We began with a nanobody modelled against an IS110 family transposase from Hyphomicrobiales, sitting so that both its framework and its CDR loops met the target. Every structure and every change in binding you will hear about was computed, and none was measured.

The target sequence: MTTGDRPELKPVNVGAAAIDIGSKMHMAAVNPACTDIPVRTFGTFTEDLHHLTDWFKACGVTSVAMESTGVYWIPVYEILEQRGFEVILVNARYAKNVPGRKSDVSDAAWLRQLHSYGLLRGSF

The starting nanobody: QVQLVESGGGLVQAGGSLRLSCAASGFTLSDYPTAWYRQAPGKEREWVAAILPRSGSTKYADSVKGRFTISRDNAKNTVYLQMNSLKPEDTAVYYCYVPRRDDYWGQGTQVTVSA

Folding the sequences together gives this model.
């Protein structure tokens, strides 16, 4: 918020979050302006998913992007919808092909960044 | 040694008001998001409201919009939940929650709304 602070792309989804779905754990990312720890790891059991959604709600998340690889995303999708989040299921190929990813950015943080700029389309 | 202490719960008639407090020690509340949750017996924990760091932008569950107001007093390192027009379905234990490095939850304060 200073003179000269003008991004070339304007975020359209300030409440954007993302989840990198795994079989044993999920990695979730929120807007780094919200917290010093914008990327966290969660277990895959129902109580872990409730903790993840508690964190998302506290951070002002409204819309969540995640890849729909395999079947492990299904319980996450269900609890997110039940808790009132918009959920965007994305193709992993599209996210990997978007240029400009910094080498030190996690998959979850990269996906969130793409979502925050409106660069993702749901595939469901 | 981080602590969150809720207070302000009690018994109130439907249509009444209560103000809950969540006082923090060991860190600066305004640097982190703070949220209120509630849990009625036999039900899952339900998000109620959140206030974001620094700017103080607020968000509310649909069930409480227009009736509840979350706010923060930075000088007292305290977050409040003003609850107006209370209904019996608002009866629950209310918890404050701050996600820092670890998740911090208060002990909870009981709110009971009688008909």
């Amino acid at each position: 918020m200073t003179t000269g602070d003008r991004p070339e792309l304007k975020p359209v989804n300030v409440g954007a979050a993302a989840i990198d779905i795994g079989s044993k754990m999920h990695m979730a990312a929120v807007n780094p302006a919200c917290t010093d720890i914008p990327v966290r790891t969660f277990g895959t059991f129902t109580e872990d998913l409730h903790h993840l959604t508690d964190w998302f709600k506290a951070c002002g998340v409204t819309s969540v992007a995640m890849e729909s690889t395999g079947v492990y995303w299904i319980p996450v999708y269900e609890i997110l919808e039940q808790r009132g989040f918009e959920v965007i299921l994305v193709n992993a190929r599209y996210a990997k092909n978007v240029p400009g990813r910094k080498s030190d950015v996690s998959d979850a943080a990269w996906l969130r960044q793409l979502h925050s700029y409106g660069l993702l389309r749901g595939s469901f | 040694q981080v602590q969150l202490v809720e207070s302000g719960g009690g018994l109130v008639q439907a249509g009444g008001s209560l103000r809950l407090s969540c006082a923090a020690s060991g860190f600066t509340l305004s640097d982190y998001p703070t949220a209120w949750y509630r849990q009625a017996p036999g039900k899952e924990r339900e998000w109620v409201a959140a206030i974001l760091p620094r700017s103080g932008s607020t968000k509310y569950a649909d069930s409480v919009k227009g009736r509840f107001t979350i706010s923060r007093d930075n000088a007292k390192n305290t977050v409040y939940l003003q609850m107006n027009s209370l209904k019996p379905e608002d009866t629950a234990v209310y918890y404050c929650y701050v996600p820092r490095r670890d998740d911090y939850w208060g002990q909870g304060t009981q709110v009971t709304v009688s008909a």

I will number each chain sequentially, without an antibody scheme. At the centre of the site was A58, on a target helix, surrounded by the binder's P33, A35, A50, Y97 and P99. Nearby, target D54 formed a salt bridge with framework R45 and a hydrogen bond, through its backbone, with framework Y37. CDR2 lay against the target's C34, C59 and G60, while CDR3 reached its I37, R40 and W55. All mutations were in the binder, and each variant was compared with the parent sequence, meaning the best design up to that point.

The first variant, R100W in CDR3, ranked far worse. The arginine had only grazed target I37, yet with tryptophan the nanobody could not be placed reliably. So faint an original contact does not explain the result.

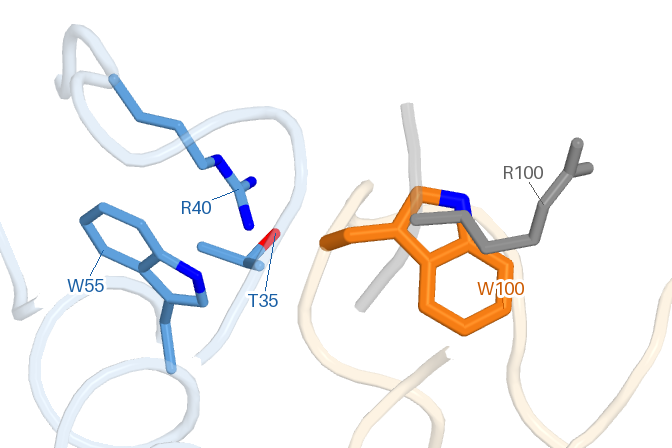
R100W is overlaid on the parent's pose, with the old side chain in gray, the new one in orange, and target T35, R40 and W55 in blue. Only one of the repeated predictions is pictured each time, with dashes for its possible hydrogen bonds; a bond that most other predictions lack is treated as absent in the text.

L52V, in CDR2, also ranked far worse. Leucine had rested against target C59, and the valine variant had no dependable pose. Valine is a carbon shorter, so it may have failed to reach that hydrophobic patch.

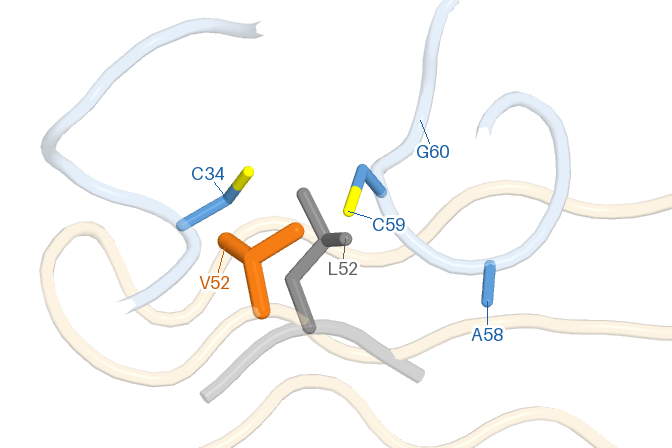
L52V is shown with target C34, A58, C59 and G60.

Back in CDR3, R101T gave a far worse ranking. The arginine had lain against target I37, and with threonine the docking became uncertain. An arginine's long aliphatic stem can cover a hydrophobic neighbour, which the short threonine perhaps could not do.

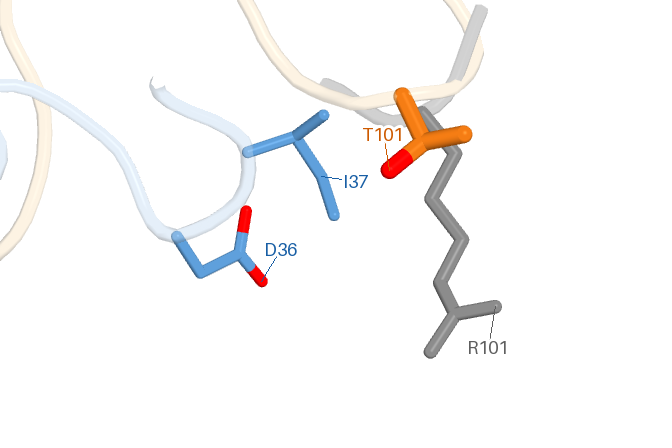
R101T is shown with target D36 and I37.

Next came L52I, which ranked worse. Here the leucine's contact with target C59 gave way to a complex too uncertain to interpret. Isoleucine matches leucine in size but, like valine, branches next to the backbone, so I would infer that shape mattered here as well as hydrophobicity.

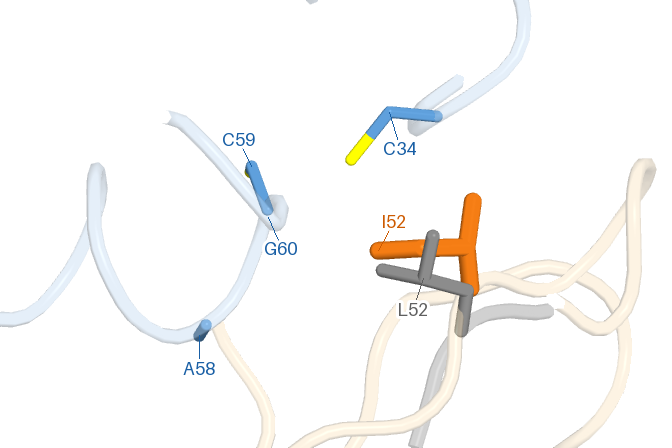
L52I appears beside target C34, A58, C59 and G60.

The double mutation T34V/P53L ranked far worse. In the parent sequence, T34 of CDR1 had no steady partner, while P53 of CDR2 leaned on target C34. The variant found no convincing placement. Leucine might have crowded the target, or valine might have unsettled CDR1, but we cannot separate the two.

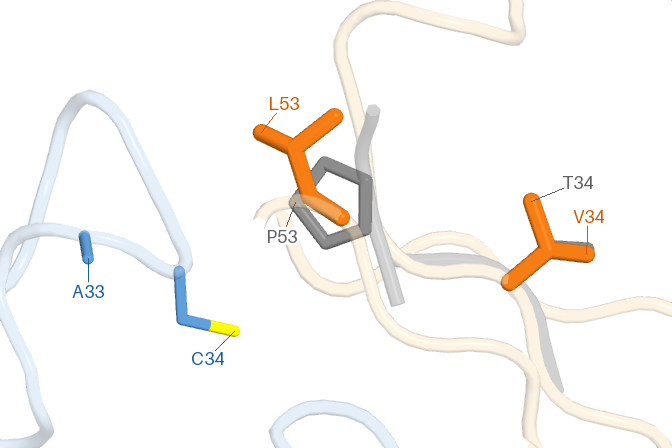
T34V/P53L is overlaid on the parent's pose, near target A33 and C34.

With Y97M/D103E, the ranking was again far worse. Y97 had packed against target D54, W55 and A58, and D103 had formed a salt bridge with target R40. No trustworthy pose emerged. Methionine gives up a flat aromatic face, and glutamate holds the same charge farther out, so either could have spoiled the fit.

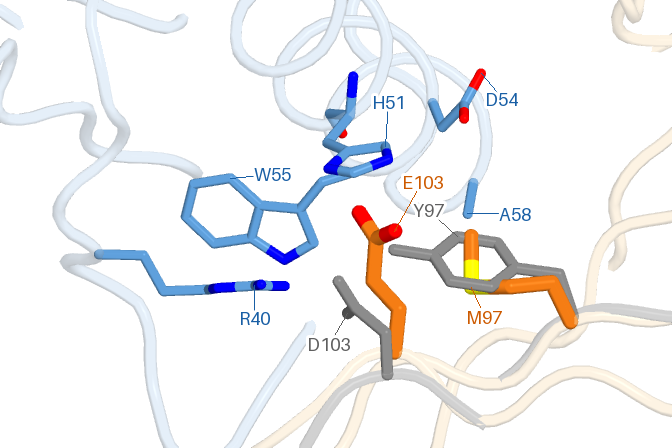
Y97M/D103E is overlaid on the parent's pose, with target R40, H51, D54, W55 and A58.

The charge reversal D103R ranked far worse than the parent sequence. It replaced the acidic partner of target R40 with another positive side chain. Trading attraction for repulsion is a plausible cause, although the variant's position was too uncertain to show it.

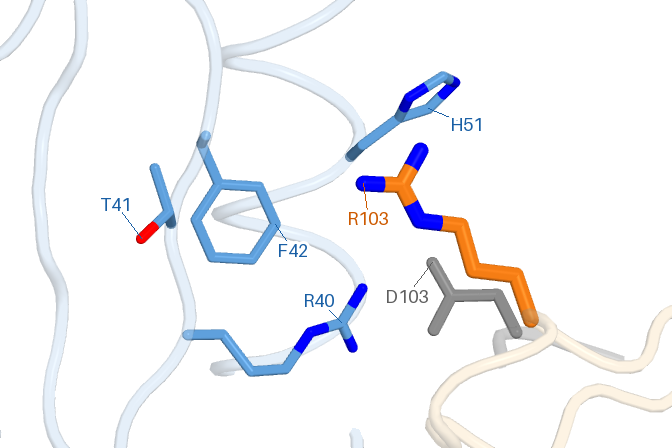
D103R is overlaid on the parent's pose, with target R40, T41, F42 and H51.

Y32H, in CDR1, ranked better. Tyrosine had only brushed target D36, and histidine did the same, so the contacts leave the gain unexplained. A smaller polar ring may have been easier to accommodate beside that acidic loop residue. Y32H was carried forward into the parent sequence.

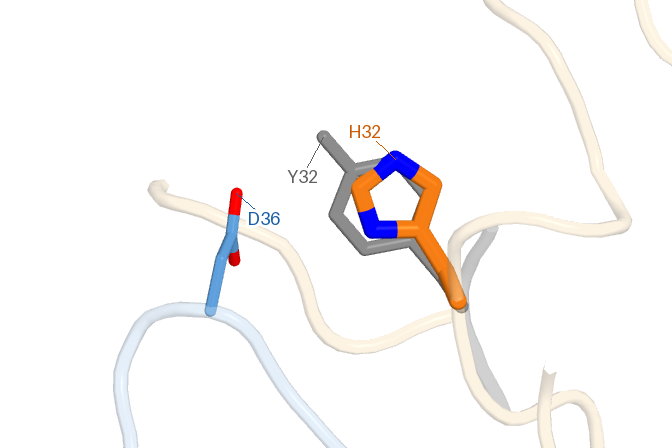
Y32H is shown with target D36.

On that background, R100Y ranked worse. Arginine and tyrosine each made only glancing contact with target I37. Since tryptophan had also fared poorly, arginine's charge or flexibility may have mattered, but the contacts offered no clear reason.

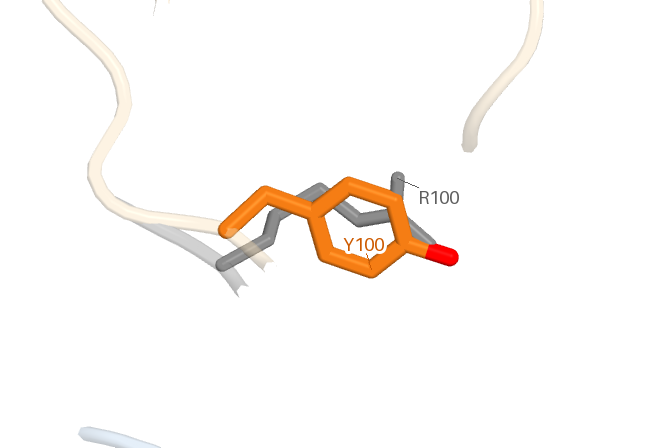
R100Y is shown with no target residue close enough to draw.

Y97F, which removed just a hydroxyl group, ranked worse too. Phenylalanine stayed against target D54 and A58 but lost the tyrosine's contact with target W55. Elsewhere, binder K59 came away from target G60. The hydroxyl therefore seemed to help seat the ring, and perhaps the wider interface, along the helix.

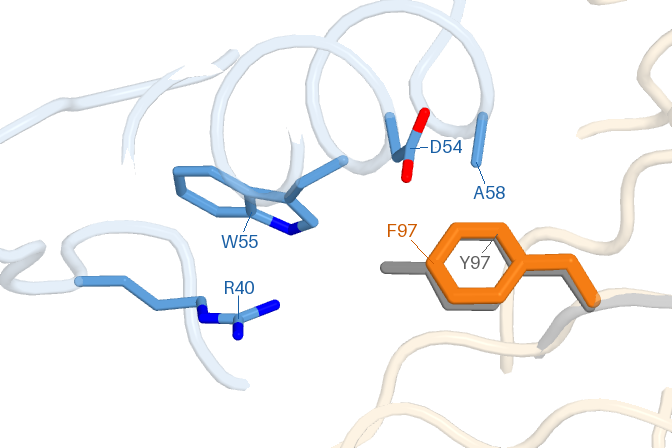
Y97F appears with target R40, D54, W55 and A58.

When A35Y was made in CDR1, the design ranked far worse. The alanine had sat directly against target A58, and the tyrosine variant could not be docked with any certainty. Two alanines let surfaces approach very closely, which probably left no room for an aromatic ring.

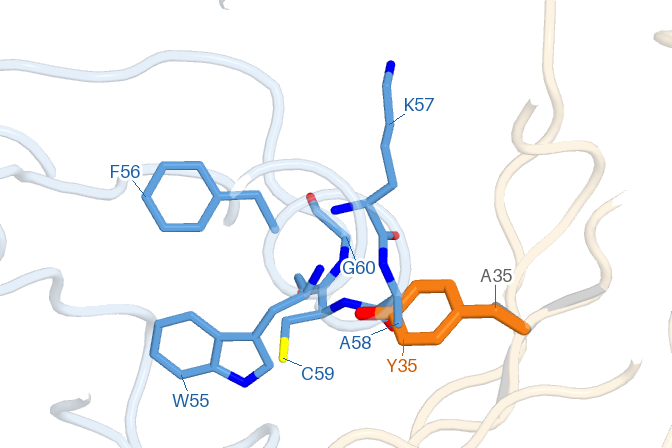
A35Y is overlaid on the parent's pose, with target residues W55 through G60.

A far worse ranking also followed A35T/P99G. Both original residues had touched target A58, with P99 meeting target W55 as well, and the variant had no well-defined placement. Threonine adds bulk and polarity, while glycine removes a packing surface and loosens the backbone. Either or both could have been responsible.

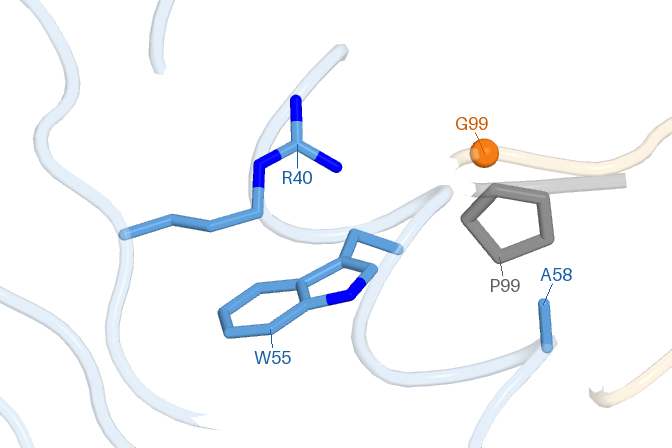
The P99G mutation of A35T/P99G is overlaid on the parent's pose, with target R40, W55 and A58.

P33I, in CDR1, ranked far worse. Proline had nestled against target A58 and C59, whereas isoleucine left the binding arrangement unresolved. Both are nonpolar, so the proline's compact ring, or its restraint on the loop, was probably what counted.

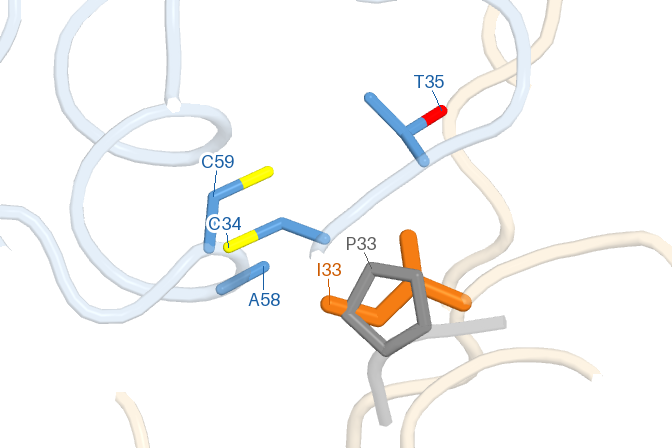
P33I is shown with target C34, T35, A58 and C59.

Then came D31S/P53A, which ranked far better. D31 had made no steady contact, but S31 packed against target D36 and hydrogen-bonded to it, both backbone to backbone and through a side chain. A53 kept the proline's packing against target C34 and added a hydrogen bond between their backbones. Next door, binder R54 gained a salt bridge with target D36 and a hydrogen bond to the backbone of target P32, while framework W105 lost contact with target D54.

Why might this have helped? Serine removed a negative charge near an acidic target residue, and alanine supplied the backbone NH that proline lacks. Both could have let the loops settle closer, though this variant alone could not divide the credit. The pair joined Y32H in the parent sequence.

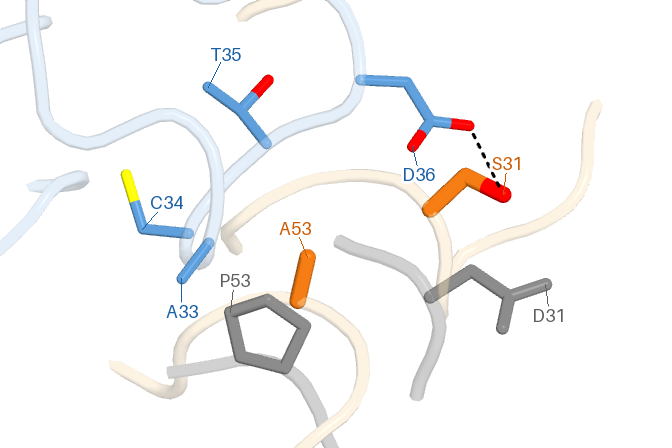
D31S/P53A is shown with target A33, C34, T35 and D36.

The reversion S31D ranked worse. Aspartate kept the backbone hydrogen bond with target D36 but lost the serine's other interactions there, and it brought like charges together. Binder W105 regained target D54, evidently without compensating. This isolated a benefit from serine. Because D31 now reached the target, as it had not alongside P53, it also suggested that A53 helped position the loops.

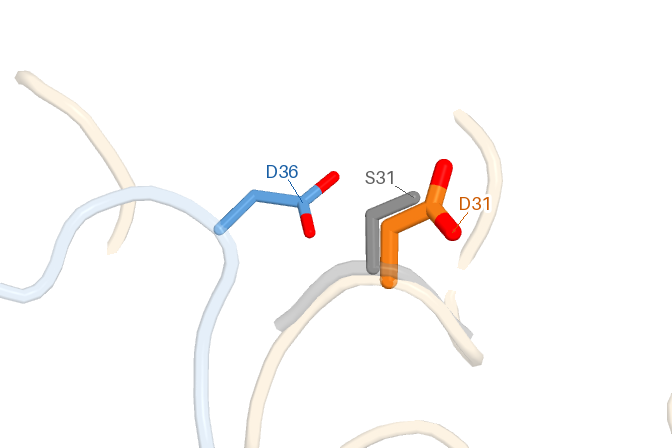
S31D appears beside target D36.

A53M/R100M ranked worse than the parent sequence. M53 spread across target A33, C34, T35 and D36 but lost the alanine's backbone hydrogen bond. R100 had by now formed a backbone hydrogen bond to target R40, whereas M100 only skimmed target I37 and R40. Binder S31 also lost its hydrogen bonds to target D36, as did binder R54 to target P32. Broader packing apparently did not repay those losses, although neither mutation can be blamed alone.

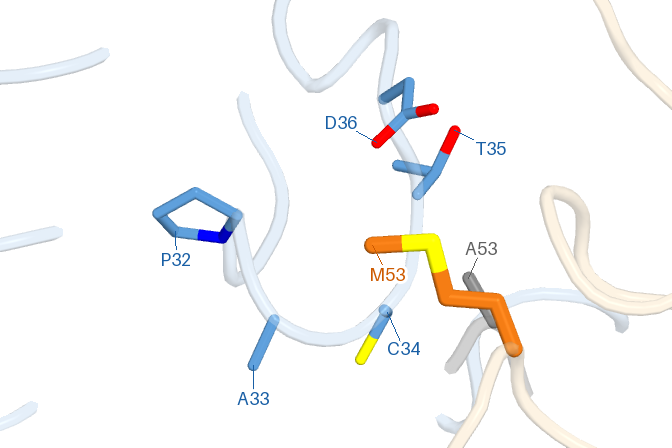
The A53M mutation of A53M/R100M is shown with target residues P32 through D36.

That left D31S/Y32H/P53A as the best design overall. It ranked far better than the starting nanobody, and its interface was predicted with moderate confidence.

The final sequence: QVQLVESGGGLVQAGGSLRLSCAASGFTLSSHPTAWYRQAPGKEREWVAAILARSGSTKYADSVKGRFTISRDNAKNTVYLQMNSLKPEDTAVYYCYVPRRDDYWGQGTQVTVSA

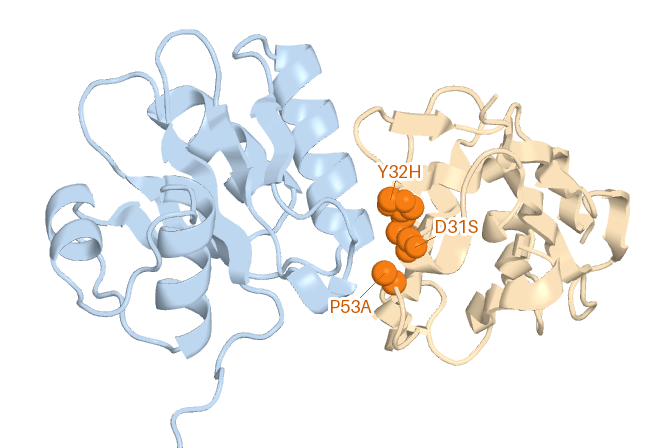
The whole final complex is shown with the target in pale blue, the binder in pale orange, and the side chains changed by D31S/Y32H/P53A as orange spheres.

So what does this target want from a binder? Around target A58 and C59, the predictions favored a close fit of compact, nonpolar binder residues: prolines at 33 and 99, alanines at 35 and 50, and leucine at 52. Binder position 97 did best as tyrosine, which in the final model also hydrogen-bonded to the backbone of target W55. Complementary charges ringed this core, with binder R45, R54 and D103 paired with target D54, D36 and R40 respectively. Binder R45, A50 and R54 were never mutated, so their roles rest on modelled contacts alone.

Along the target's stretch from P32 to D36, the predictions favored small binder residues that allowed hydrogen bonding, namely serine at 31 and alanine at 53. For less clear reasons, they also preferred histidine at binder position 32 and arginines at 100 and 101. They disfavored bulk facing target A58, beta-branched side chains at binder positions 33 and 52, aromatic rings at binder position 100, and like charges beside target D36 or R40. In short, the favored design preserved the snug fit on the helix and added hydrogen bonds along the neighbouring loop.